The starting design was a 117-residue nanobody, modelled against a helix and neighbouring loops of a coilin N-terminal domain-containing protein from commelinids. All structures and binding effects described here were computed rather than measured.

Target sequence: MAAPMRVRVEFEDHRGLLTKSQRKDGLRRCWILLGPHLATIADLAAHLARSFALHRSCPRGIRLYMDEFVLPPFESTSIFRDKDIIRYTLF

Starting binder: QVQLVESGGGLVQPGGSLRLSCAASRSLSDFTIMGWYRQAPGKERESVASHYRRGGSYYADSVKGRFTISRDNAKNTVYLQMNSLKPEDTAVYYCTTFDMFTLGFSWGQGTQVTVSS

In silico complex, binder last:
């Protein structure tokens, strides 16, 4: 059985979609515990959207990356290793 | 692409009830989040109710116990049952979804709810 995995998420706000208060709350970089309910990239994306109220700014969507590579929605979060850095952006 | 069409808004007296509907052009199983937001004049858009595919339903404190989100998968429709309506519930109500395949957000055009004597 694998230990609970922690990942670091970094928001790249290229379009300036975060509000001023969201930026002050440190939402640009944070730790996320990958619990069993976060089985796919789509689940992780939904968690980020809820946790940070990302839809409040009416974005078209969210895209997740590890390094320079897109994380497709159907992919399993078991692809991650502990402390991996996941970048995301709103478009 | 998904098209979301809200209906069921209208004028109602305080204490009354309305049921909002949001018909989606695709299967509801495609969405990780289905929800309702509202915006009153001069106010920020606020979450009212959300249903998560791998979680429960969540409600704003101001509507807990009065509003219930539900769905009918056969009709690709999400509902918001609004009971014990108050004047402060007056707003345009928007249906929203989050697509599990594209990670895209979609919004309806909104339906007006007015609670007034």

Residues are numbered sequentially along each chain, without an antibody scheme. In the binder's CDR3, L103 nestled among target A42, A45, I62 and P73, forming a backbone hydrogen bond with I62. Binder F98 covered target A45 and A46, and binder F105 met target A49 and H55, with framework Y37 and W107 also against that histidine. CDR1 I33 touched target A46, while in CDR2, Y52 lay against target R50 and R54 formed a salt bridge with target D43. Each round modified the best design so far, called the reference.

## Round 1: Y52W and L103V

With Y52W and L103V applied, binding was predicted to weaken greatly. The variant could not be placed reliably, so its contacts were unknown. Valine may have been too short for leucine's hydrophobic site, or tryptophan too bulky near target R50.

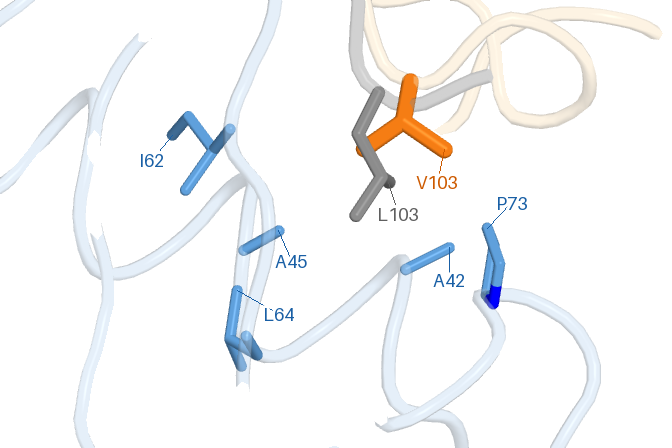
L103V beside target A42, A45, I62 and P73, with the old side chain gray, the new one orange and target residues blue. Only one of the repeated predictions is pictured each time, with dashes for its possible hydrogen bonds; the text counts only contacts that most of the models share.

## Round 2: Y52P and F105Y

The Y52P/F105Y variant was predicted to bind far less strongly. No dependable pose emerged. Proline may have distorted CDR2, and tyrosine's hydroxyl may have fitted poorly near target A49 and H55.

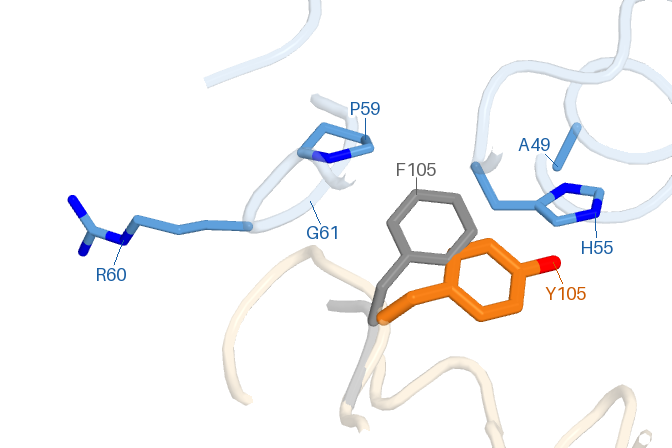
F105Y, laid onto the reference pose, near target A49 and H55.

## Round 3: T32W and L103I

Computed affinity after T32W and L103I stood far below that of the reference. Binder T32 had only grazed target A42 and A46, and tryptophan might not have fitted there. Isoleucine's different branching could also have disturbed the leucine site, but an uncertain pose left both explanations open.

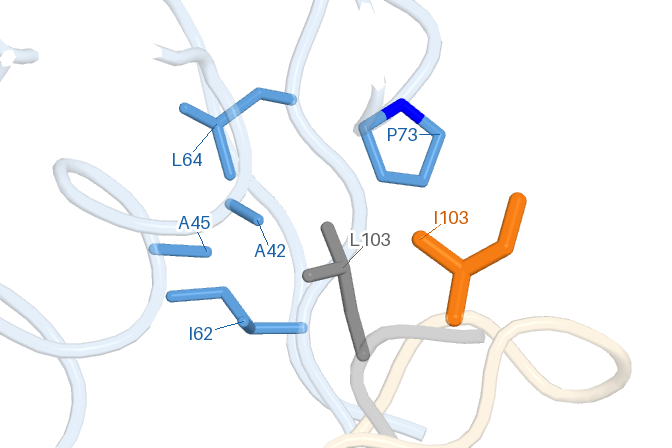
L103I among target A42, A45, I62 and P73.

## Round 4: Y52E and F105Q

Y52E and F105Q were expected to lower affinity. Polar side chains replaced rings that had rested on target R50, A49 and H55. Lost packing was a plausible cause, although the new contacts could not be established.

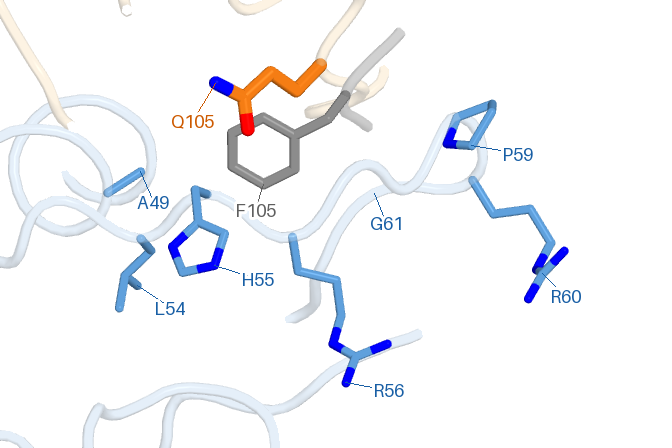
F105Q near target A49, L54 and H55.

## Round 5: T32A and F101E

When T32A and F101E were applied, modelled binding strengthened greatly, and this variant became the reference. Both positions remained peripheral, with binder A32 skimming the target helix and binder E101 brushing target P73. Elsewhere, binder Y52 traded its packing on target R50 for H37 and hydrogen-bonded to target H47, while binder R53 gained a hydrogen bond to target T40. The benefit may therefore have come from a reseated CDR2, though neither swap could be credited alone.

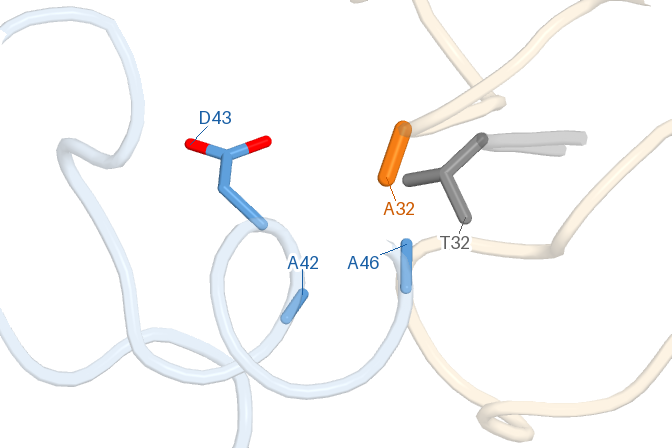
T32A opposite target A42, D43 and A46.

## Round 6: A32V and M100R

The A32V/M100R variant was computed to bind less strongly. Valine pressed against target A42 and A46, whereas arginine lost methionine's packing on A42. Binder Y52 returned from target H37 and H47 to R50, and binder R45 lost a backbone hydrogen bond to target H55. Extra bulk at position 32 may have undone the reseating.

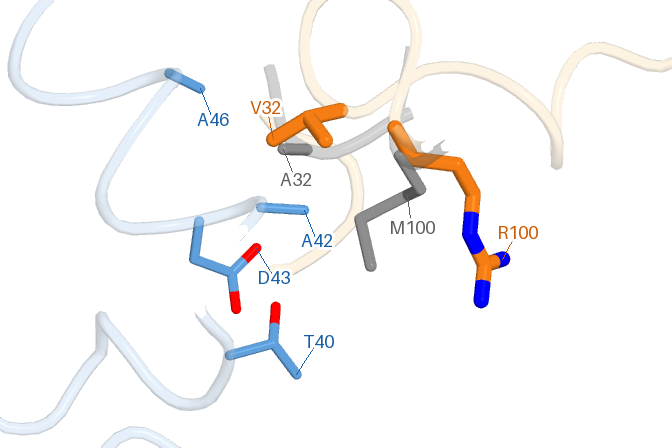
A32V and M100R near target T40, A42, D43 and A46.

## Round 7: I33L and Y58E

Predicted affinity after I33L and Y58E stood below that of the reference. Leucine reached target R50 as well as A46, and glutamate added a salt bridge to R50. However, binder R53 lost its hydrogen bond to target T40, and binder R54 its packing on target H37. These losses may have outweighed the new charge pair.

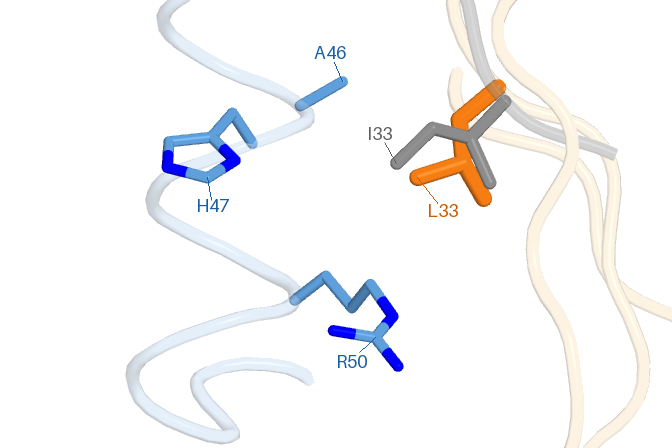
I33L beside target A46, H47 and R50.

## Round 8: I33L and Y52L

I33L and Y52L were expected to raise affinity, and both were carried forward. Position 33 shifted its contact from target A46 to R50. Binder L52 gave up tyrosine's hydrogen bonds and settled against target A46 and H47. Together, the leucines perhaps fitted the helix well enough to offset the lost polar contacts.

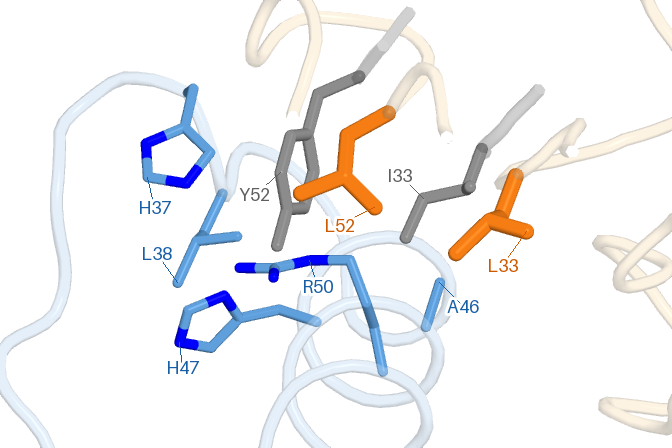
Y52L and I33L around target H37, A46, H47 and R50.

## Round 9: G55L and F98Y

With G55L and F98Y, binding was predicted to weaken. Binder L55 reached target H37, L38 and H47, but binder R54 lost its packing on H37. Binder Y98 kept the contacts with target A45, A46 and A49, whose methyl groups offer a hydroxyl no partner. Either crowding in CDR2 or burial of that hydroxyl could have been costly.

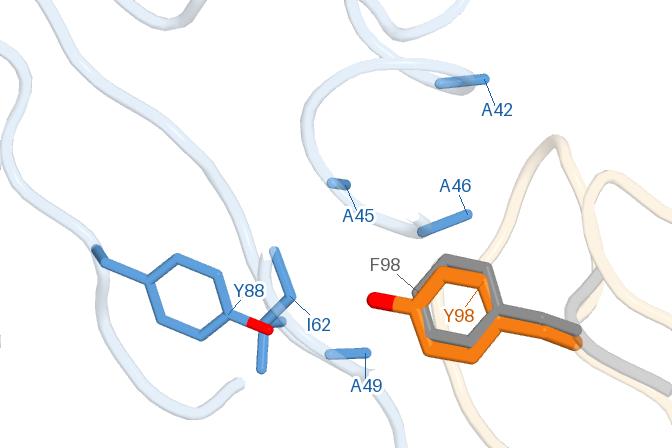
F98Y over target A45, A46 and A49.

## Round 10: R53Y and F105N

The R53Y/F105N variant was expected to bind much less strongly. Its placement was unreliable, but the swaps removed both a charge paired with target D43 and a ring lying against target A49, H55 and C58. Either loss might have mattered.

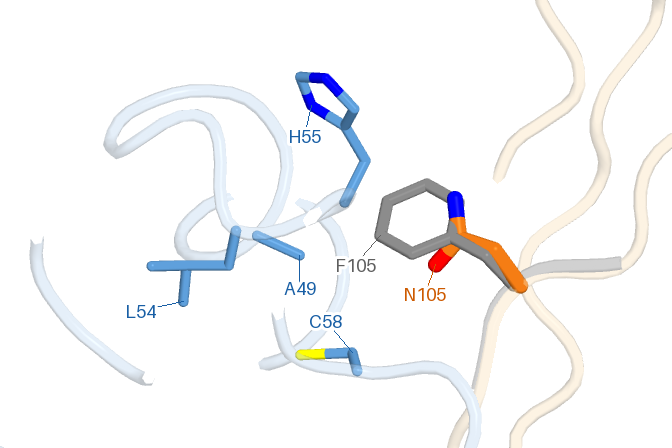
F105N, superposed on the reference pose, near target A49, H55 and C58.

## Round 11: F98M and F105L

Modelled affinity after F98M and F105L fell far below that of the reference. Binder M98 no longer reached target A49, and binder L105 left target H55 for L54, gaining a backbone hydrogen bond to target C58. Contacts also shifted elsewhere in the loops and framework. Hydrophobicity alone appeared insufficient to replace the broad rings.

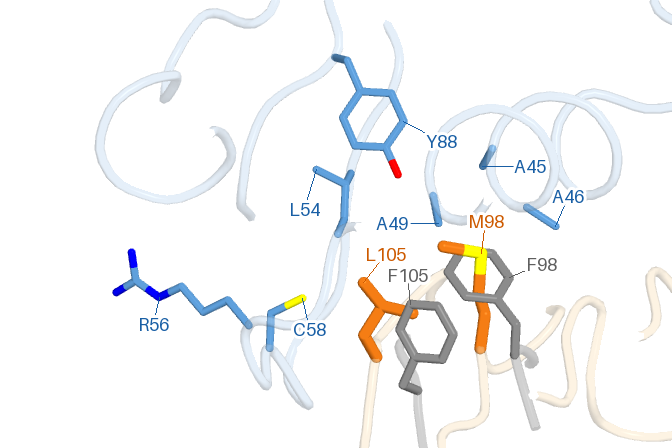
F105L and F98M near target A45, A46, A49, L54 and C58.

## Round 12: R54G and G104A

R54G and G104A were expected to leave affinity roughly intact, and the reference was retained. Glycine gave up arginine's packing on target H37 and A39, while position 104 still only brushed the target loop around G61. Binder R54 thus seemed dispensable.

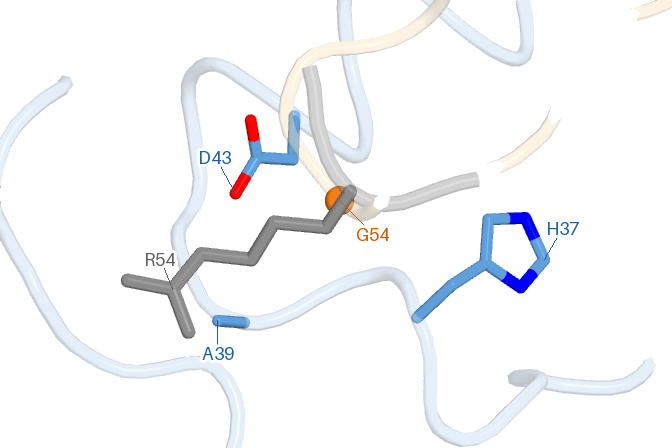
R54G beside target H37, A39 and D43.

## Round 13: Y58P and E101S

When Y58P and E101S were applied, computed binding weakened sharply. Proline still met target R50, and position 101 remained marginal, but binder L52 lost its packing on target A46 and H47. Proline may have distorted the backbone supporting CDR2, although losing a negative charge near target R63 could have contributed.

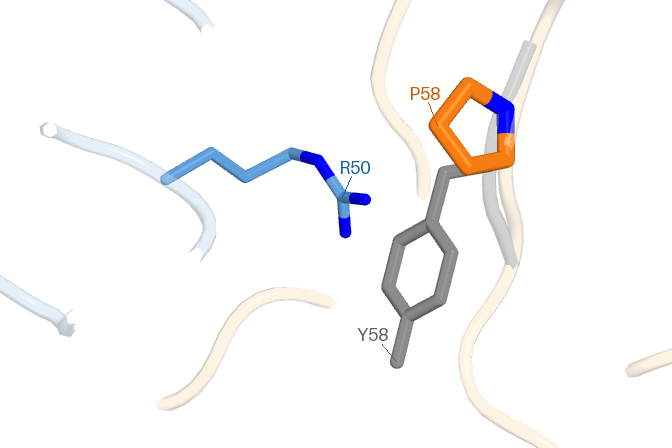
Y58P next to target R50.

## Round 14: Y58E and M100A

The Y58E/M100A variant was predicted to bind more strongly and became the reference. Target R50 gained a salt bridge from binder E58, a hydrogen bond from binder S50 and packing from binder L52, while alanine relinquished methionine's packing on target A42. Y58E had been part of a poorer variant in round 7, so its value may have depended on leucine at 52, or the gain may have come from M100A.

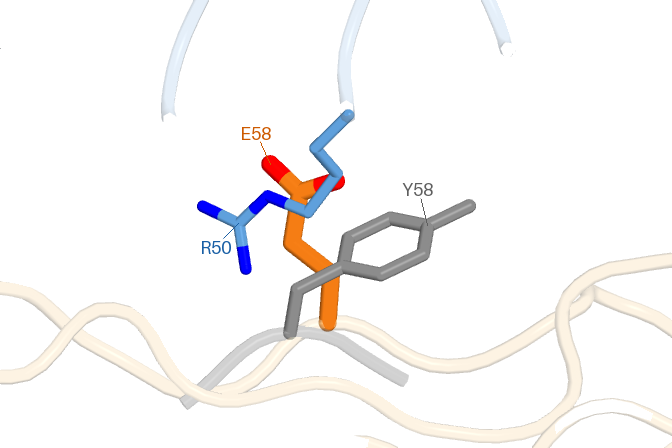
Y58E next to target R50.

## Round 15: R54G and G56P

Predicted affinity after R54G and G56P stood about level with that of the reference, which was kept. The salt bridge from binder R54 to target D43 disappeared, while proline gained packing on target H37 and a backbone hydrogen bond to target R50. The effects may have cancelled, or each may have been small.

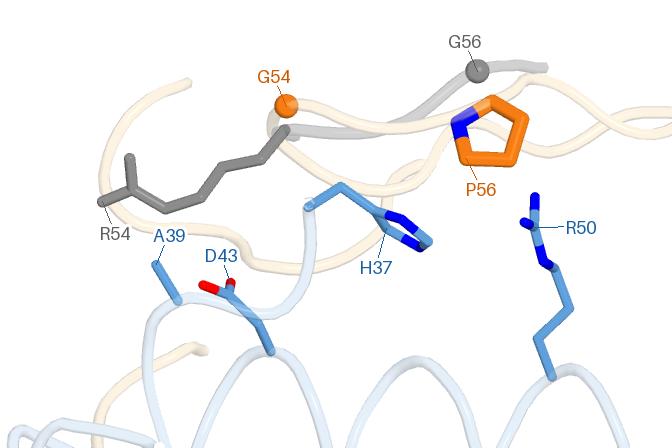
R54G and G56P near target H37, A39, D43 and R50.

## Round 16: M34I and G56P

M34I and G56P were expected to leave affinity essentially unchanged, and neither was adopted. Position 34 had no persistent target contact before or after. Proline made the same contacts as in round 15, now with binder R54 present, suggesting that they brought little net benefit.

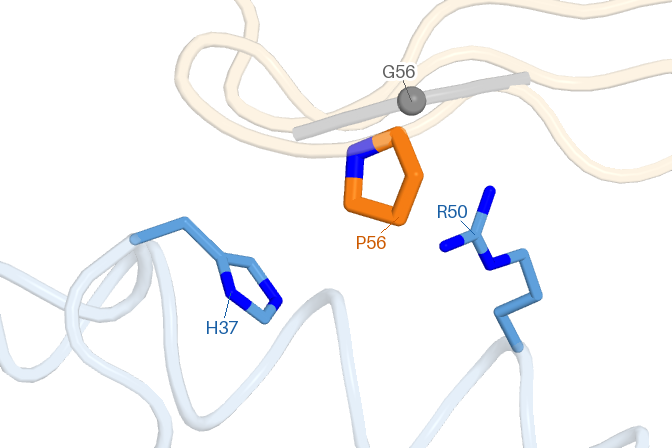
G56P beside target H37 and R50.

## Round 17: A32S and R53K

With A32S and R53K applied, binding was predicted to weaken. Serine skimmed the helix as alanine had, but lysine lost arginine's hydrogen bond to target T40 and salt bridge with target D43. Positive charge alone apparently could not replace the reach and geometry of the guanidinium group, though serine may have shared responsibility.

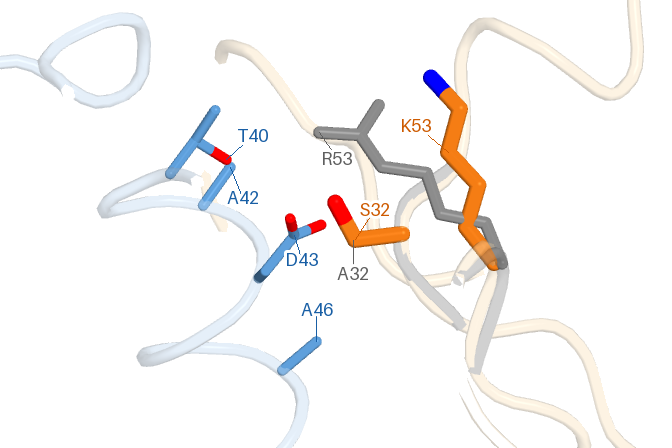
A32S and R53K near target T40, A42, D43 and A46.

## The final design and what the target favored

The best design came from round 14. It carried T32A, I33L, Y52L, Y58E, M100A and F101E, and its predicted binding was far stronger than that of the start.

Final binder: QVQLVESGGGLVQPGGSLRLSCAASRSLSDFALMGWYRQAPGKERESVASHLRRGGSEYADSVKGRFTISRDNAKNTVYLQMNSLKPEDTAVYYCTTFDAETLGFSWGQGTQVTVSS

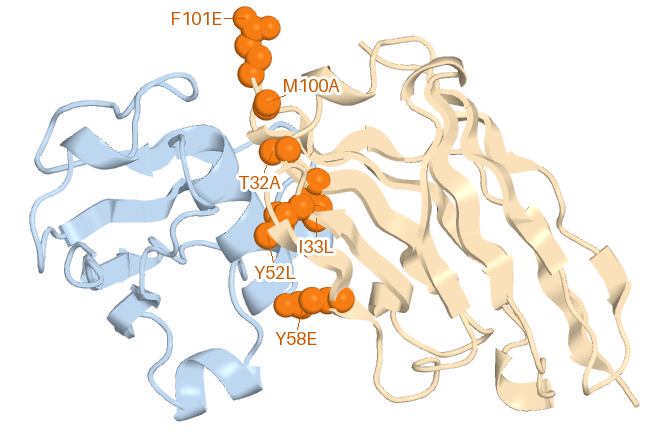
The final complex, with the target pale blue, the binder pale orange and side chains differing from the start as orange spheres.

The predictions favored a hydrophobic CDR3 core: binder F98 over target A45, A46 and A49, binder L103 between the helix and target I62 and P73, and binder F105 beside target H55, which framework Y37, R45 and W107 also contacted. Every variant altering those CDR3 residues fared worse, even conservatively, although swaps always came in pairs.

Around this core, the favored binder had a small alanine at 32, arginine at 53 for target T40 and D43, and leucines at 33 and 52 with glutamate at 58 surrounding target R50. Binder A100 and E101 accompanied gains despite little contact, and positions 34, 54, 56 and 104 tolerated the swaps tried. The predictions argued against bulk at 32, proline at 52 or 58, and smaller or more polar replacements for the CDR3 phenylalanines.